Scientist: The target is bacterial 50S ribosomal protein L20: MRVLAYTALPSQAVIKAGQYAYRDRRQKKRQFRQLWIARINAAARQNGISYSKFINGLKKASVEIDRKILADIAVFDKIAFTALVEKAKAALA

The starting binder is an antibody Fv: VH: QVQLVQSGAEVKKPGSSVKVSCKASGGGEGRNLISWVRQAPGQGLEYLGWIIIVIGYAKYNEKFKGRVTITADKSTSTAYMELSSLRSEDTAVYYCARPSDDPDEGPFSLAYWGQGTMVTVSS VL: DVVMTQSPLSLPVTLGQPASISCRSSQSLLSSDGNNKLYWFQQRPGQSPRRLIYKASNRDSGVPDRFSGSGSGTDFTLKISRVEAEDVGVYYCMQDIQLPVTFGQGTKLEIK

Where does it sit?

Colleague: On several helices and their connecting loops, a surface that mixes hydrophobic and charged side chains. Antibody residues are marked HC for heavy chain or LC for light chain and numbered sequentially along each; unmarked residues are the target's. All structures and binding effects are computed, not measured, and may be mistaken.

Scientist: What does the first step, HC Asp104→Tyr/HC Phe108→Ile, do?

Colleague: Predicted affinity falls, so the starting design remains the template, our best so far. HC Asp104 forms a salt bridge with Lys28 and touches Phe32, while HC Phe108 rests on Phe76. Losing the charge or the ring may hurt, but the variant cannot be placed reliably.

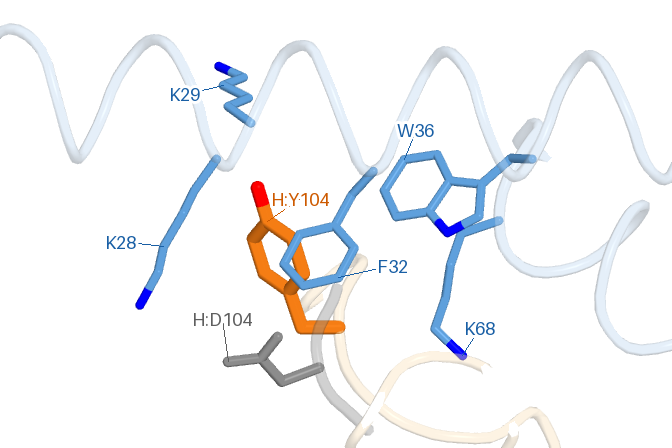
HC Asp104→Tyr near Lys28, Phe32 and Trp36, with the old side chain gray, the new one orange and target residues blue. Throughout, dashed lines are the polar contacts of just the one model drawn; some don't hold up in repeat predictions, and the text doesn't count them.

Scientist: And HC Leu33→Ile/LC Asp96→Ser?

Colleague: The calculation favors it, and it becomes the template. Neither old residue has a lasting contact; now HC Ile33 packs against Ile69 and LC Ser96 grazes Phe76. The antibody shifts, giving HC Glu29 a hydrogen bond to the Asp66 backbone while losing the Lys28 salt bridge. Isoleucine's branching may fit Ile69 better, though either substitution could contribute.

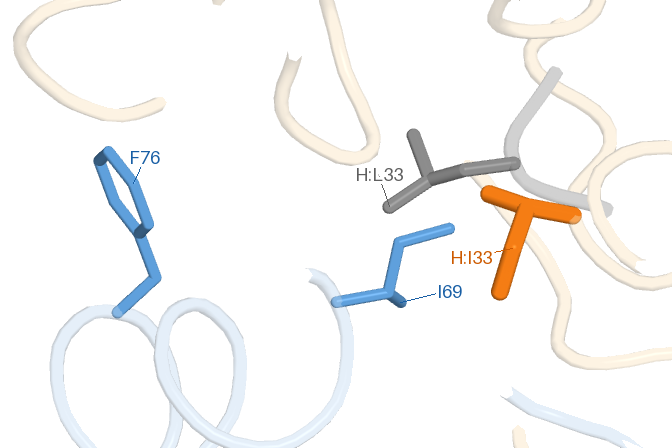
HC Leu33→Ile with Ile69 and Phe76.

Scientist: What about HC Ile33→Tyr/HC Ile55→Asp?

Colleague: It comes out far behind in the prediction, with no dependable binding geometry. HC Ile55 lies among Val63, Ala83, Leu84 and Lys87, a largely nonpolar patch where burying a carboxylate is probably costly. Tyrosine may also be too bulky beside Ile69.

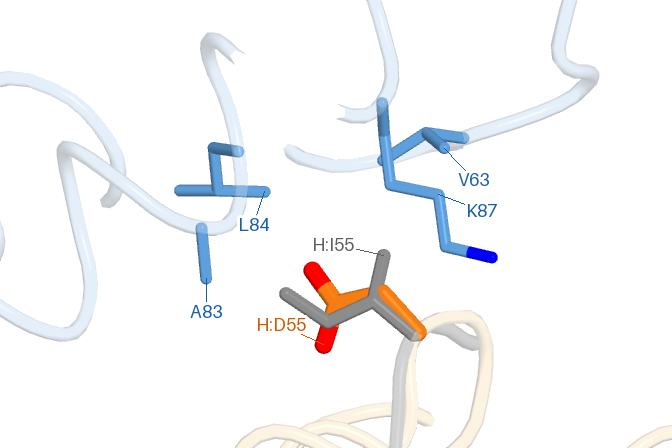
HC Ile55→Asp, overlaid on the earlier pose, with Val63, Ala83, Leu84 and Lys87.

Scientist: How does HC Asn32→Arg/HC Ile52→Thr fare?

Colleague: Predicted affinity falls sharply. In the template, HC Asn32 hydrogen-bonds to the Glu64 backbone, and HC Ile52 skims Ile65, Ile73, Ala80 and Leu84. Arginine may overreach that bond, and threonine brings polarity to greasy surroundings, but the variant's own contacts are uncertain.

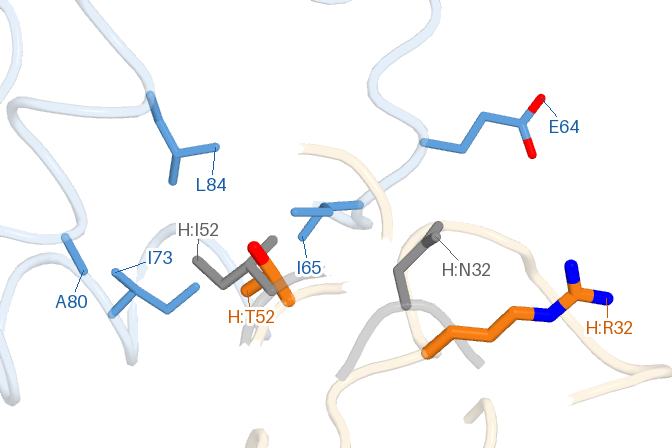
HC Asn32→Arg/HC Ile52→Thr, overlaid on the earlier pose, with Glu64, Ile73 and Leu84.

Scientist: And HC Glu29→Asp/HC Gly106→Leu?

Colleague: The predicted effect is negative. The shorter HC Asp29 keeps the backbone bond to Asp66, along with the charge repulsion there, but packs against Asp66 instead of Glu64 and Ile65. HC Gly106 brushes Lys68 and Asp72, whereas leucine finds no stable partner. The pose moves, and HC Trp50 loses Ile73 and Ala80, perhaps outweighing packing gained elsewhere.

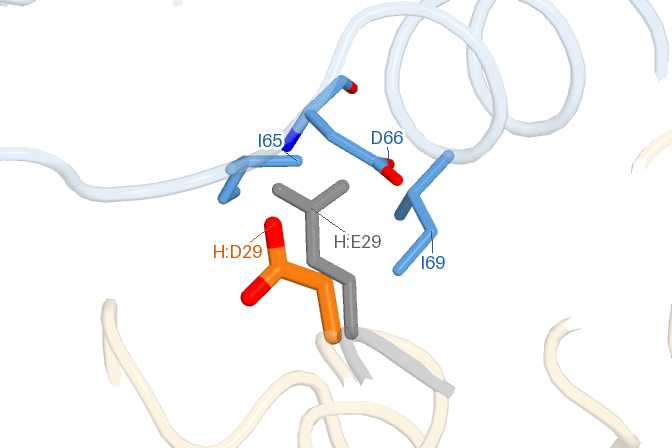
HC Glu29→Asp near Ile65, Asp66 and Ile69, with the old binder overlaid on the new pose.

Scientist: What happens with HC Tyr57→Leu/HC Gly106→Ala?

Colleague: The calculation strongly disfavors it and settles on no clear pose. HC Tyr57 hydrogen-bonds to Asp77 and spreads over Ile79, Ala80 and Ala83. Leucine has neither the hydroxyl nor the broad ring, and alanine may restrict a loop shape that glycine allows.

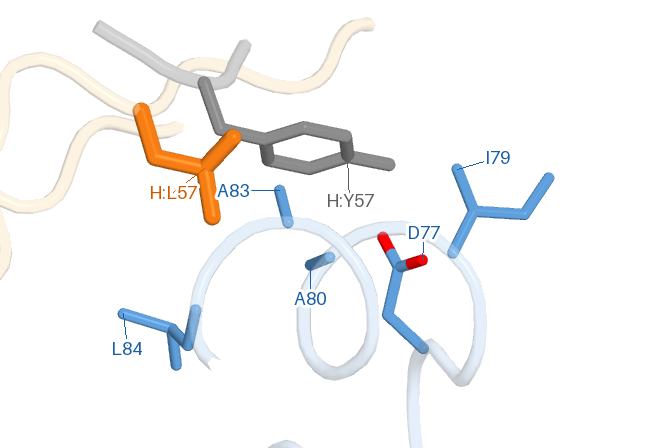
HC Tyr57→Leu with Asp77, Ile79, Ala80 and Ala83.

Scientist: And the step HC Ile33→Leu/HC Val54→Ser?

Colleague: Predicted affinity falls. HC Ser54 trades valine's packing on Val63 for a hydrogen bond to the Glu64 backbone, and HC Leu33 loses Ile69. The Lys28 salt bridge returns and HC Glu29 loses its backbone bond, reversing changes that arrived with HC Ile33. That suggests this isoleucine helps set the pose.

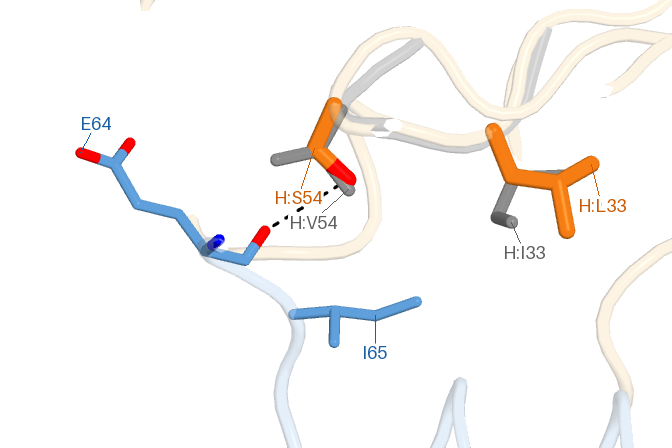
HC Ile33→Leu/HC Val54→Ser near Glu64 and Ile65, with the old binder overlaid on the new pose.

Scientist: What about HC Glu29→Pro/LC Asn35→Asp?

Colleague: It comes out ahead in the prediction and is the new template. Proline still touches Glu64 and gives up the backbone bond, but removes a negative charge beside Glu64 and Asp66, plausibly easing repulsion that aspartate partly retained. LC position 35 has no consistent contact before or after, although nearby LC Asp33 gains a salt bridge to Lys68. The two effects cannot be separated.

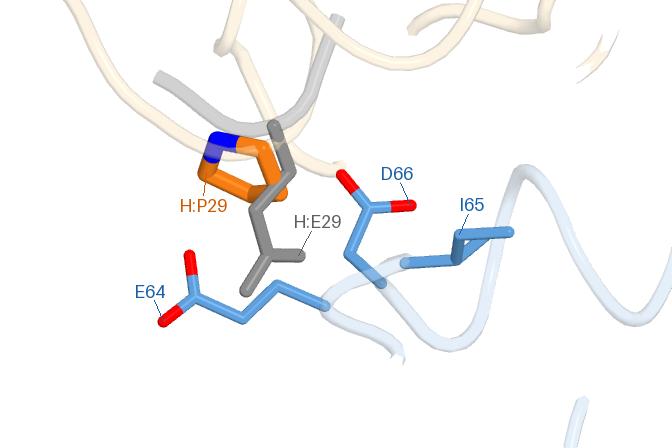
HC Glu29→Pro with Glu64, Ile65 and Asp66.

Scientist: How does HC Val54→Ala/HC Asp101→Ser fare?

Colleague: Predicted affinity rises, and both substitutions join the template. Alanine keeps the Val63 contact that serine lost, and HC Pro29 now reaches Ile65. HC position 101 only grazes Asp66 either way, but becomes neutral. A closer fit or less repulsion could explain the gain.

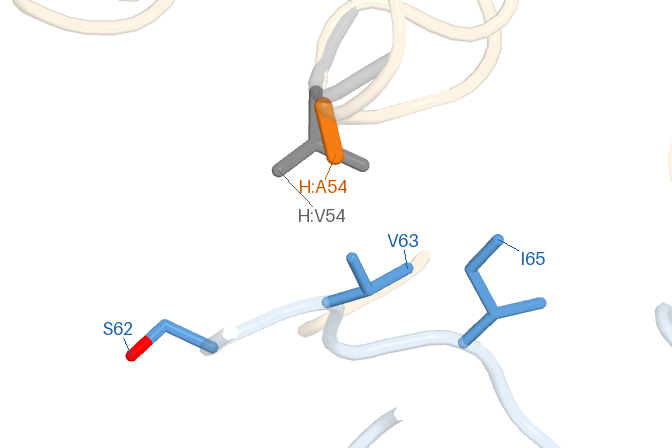
HC Val54→Ala with Ser62, Val63 and Ile65.

Scientist: And HC Phe108→Tyr/LC Ser32→Glu?

Colleague: The predicted effect is strongly negative. LC Glu32 replaces serine's hydrogen bond to Arg39 with a salt bridge, while HC Tyr108 keeps little of phenylalanine's packing against Phe76. The added hydroxyl may disturb that fit, and a salt bridge does not always repay the cost of stripping water from its charges.

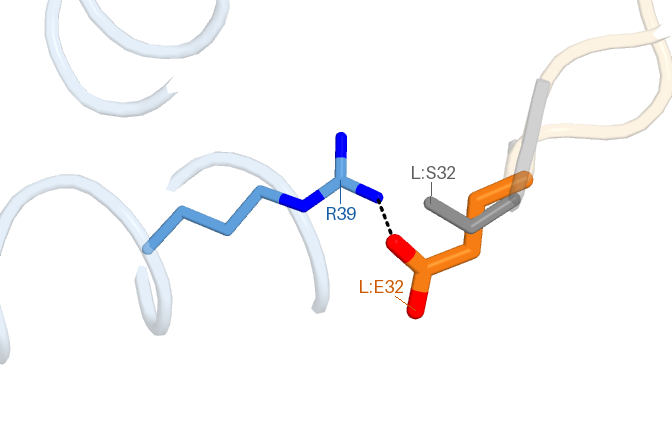
LC Ser32→Glu with Arg39.

Scientist: What does HC Pro99→Lys/HC Phe108→Tyr do?

Colleague: It lands far behind in the prediction. HC Pro99 only brushes Ile69, whereas lysine forms a salt bridge with Asp66. However, HC Tyr108 loses Phe76, HC Trp50 loses Ile73 and Ala80, and HC Ile52 loses Leu84. Two large drops now share this tyrosine, which implicates it without isolating it.

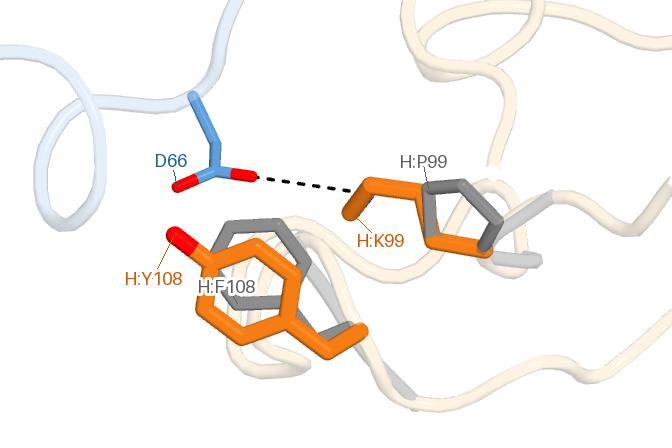
HC Pro99→Lys/HC Phe108→Tyr and Asp66, with the old binder overlaid on the new pose.

Scientist: And HC Ile52→Tyr/HC Phe108→Trp?

Colleague: Predicted affinity falls steeply. The template has HC Ile52 against Leu84 and HC Phe108 against Phe76. Both replacements are larger and may crowd the interface, though there is no trustworthy pose to confirm it.

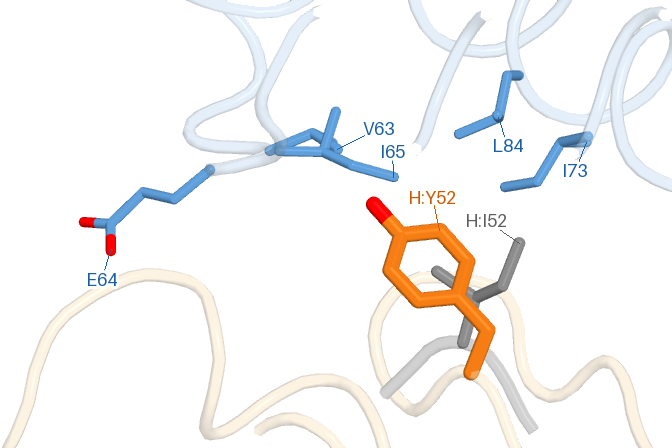
HC Ile52→Tyr with Val63, Ile65, Ile73 and Leu84.

Scientist: What about LC Asp33→Met/LC Ile97→Trp?

Colleague: It is disfavored by the calculation. Methionine packs against Phe32 and Leu35 and removes a like charge near Asp72, but sacrifices the Lys68 salt bridge, which may be worth more. Tryptophan, like the isoleucine before it, hardly reaches Phe76.

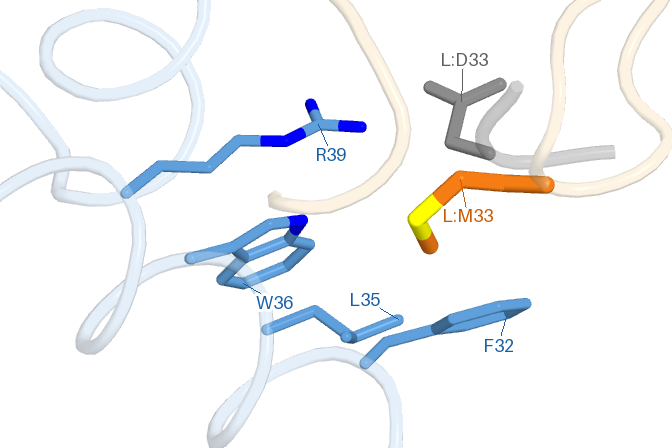
LC Asp33→Met near Phe32, Leu35 and Trp36, with the old binder overlaid on the new pose.

Scientist: How does HC Lys59→Arg/HC Gly106→Asp fare?

Colleague: The prediction puts it far behind. HC Arg59 keeps the positive charge but loses lysine's salt bridge to Asp77. HC Asp106 pairs with Lys68 yet also sits near Asp72, where repulsion may cancel the benefit. HC Trp50 also slips off Ile73, and HC Tyr57 off Ala83.

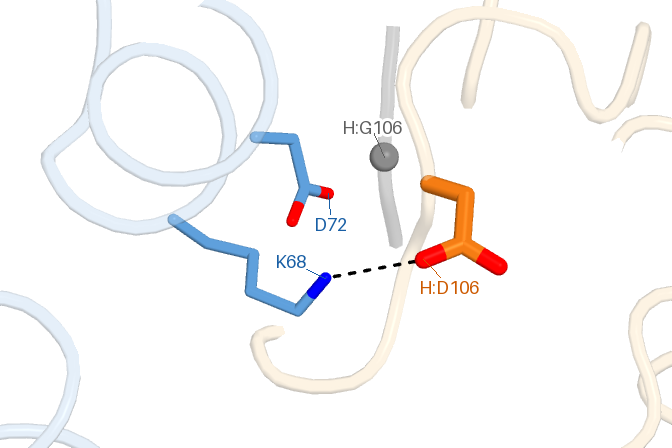
HC Gly106→Asp with Lys68 and Asp72.

Scientist: And HC Pro107→Tyr/LC Gln98→Ile?

Colleague: The predicted effect is large and negative. Tyrosine keeps proline's contacts with Ile69 and Asp72 and adds Phe76, while LC Ile98 loses glutamine's faint touch on Phe76. Elsewhere, HC Trp50 loses Ile73 and Ala80, and HC Ile52 loses Leu84. Extra bulk or lost rigidity may unseat that packing.

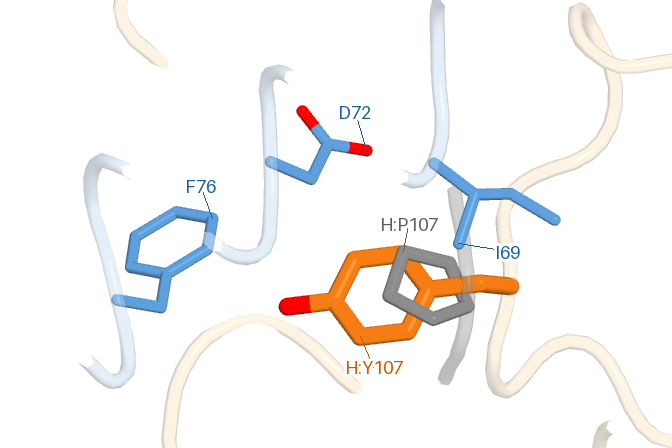
HC Pro107→Tyr with Ile69, Asp72 and Phe76.

Scientist: Which design is best overall?

Colleague: The template carrying HC Glu29→Pro/HC Leu33→Ile/HC Val54→Ala/HC Asp101→Ser/LC Asn35→Asp/LC Asp96→Ser. It comes out far ahead of the start in the prediction, and its interface is modelled with moderate confidence. Its sequence is: VH: QVQLVQSGAEVKKPGSSVKVSCKASGGGPGRNIISWVRQAPGQGLEYLGWIIIAIGYAKYNEKFKGRVTITADKSTSTAYMELSSLRSEDTAVYYCARPSSDPDEGPFSLAYWGQGTMVTVSS VL: DVVMTQSPLSLPVTLGQPASISCRSSQSLLSSDGDNKLYWFQQRPGQSPRRLIYKASNRDSGVPDRFSGSGSGTDFTLKISRVEAEDVGVYYCMQSIQLPVTFGQGTKLEIK

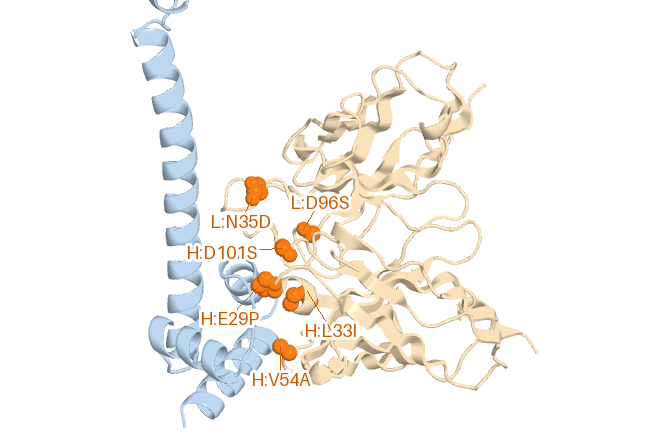
The final complex, with the target pale blue, the binder pale orange and side chains that differ from the start as orange spheres.

Scientist: So what does this target want from a binder?

Colleague: The predictions favor closely fitted hydrophobic contacts, though paired substitutions leave each position's share an inference. HC Ile33 and HC Pro107 meet Ile69, a small HC Ala54 meets Val63, and HC Phe108 meets Phe76. HC Trp50, HC Ile52, HC Ile55 and HC Tyr57 cover the surface from Ile73 to Leu84.

Around them, the favored design holds Asp77 with HC Tyr57 and HC Lys59, Glu64 with HC Arg31 and HC Asn32, Lys68 with LC Asp33, and Arg39 with LC Ser32. Neutral residues appear preferable at HC positions 29 and 101, beside the acidic loop bearing Glu64 and Asp66.

The calculations disfavor variants that charge HC position 55 or replace HC Ile52, HC Gly106 or HC Phe108. They also argue against adding a salt bridge or a larger ring when existing hydrophobic packing is lost along with it.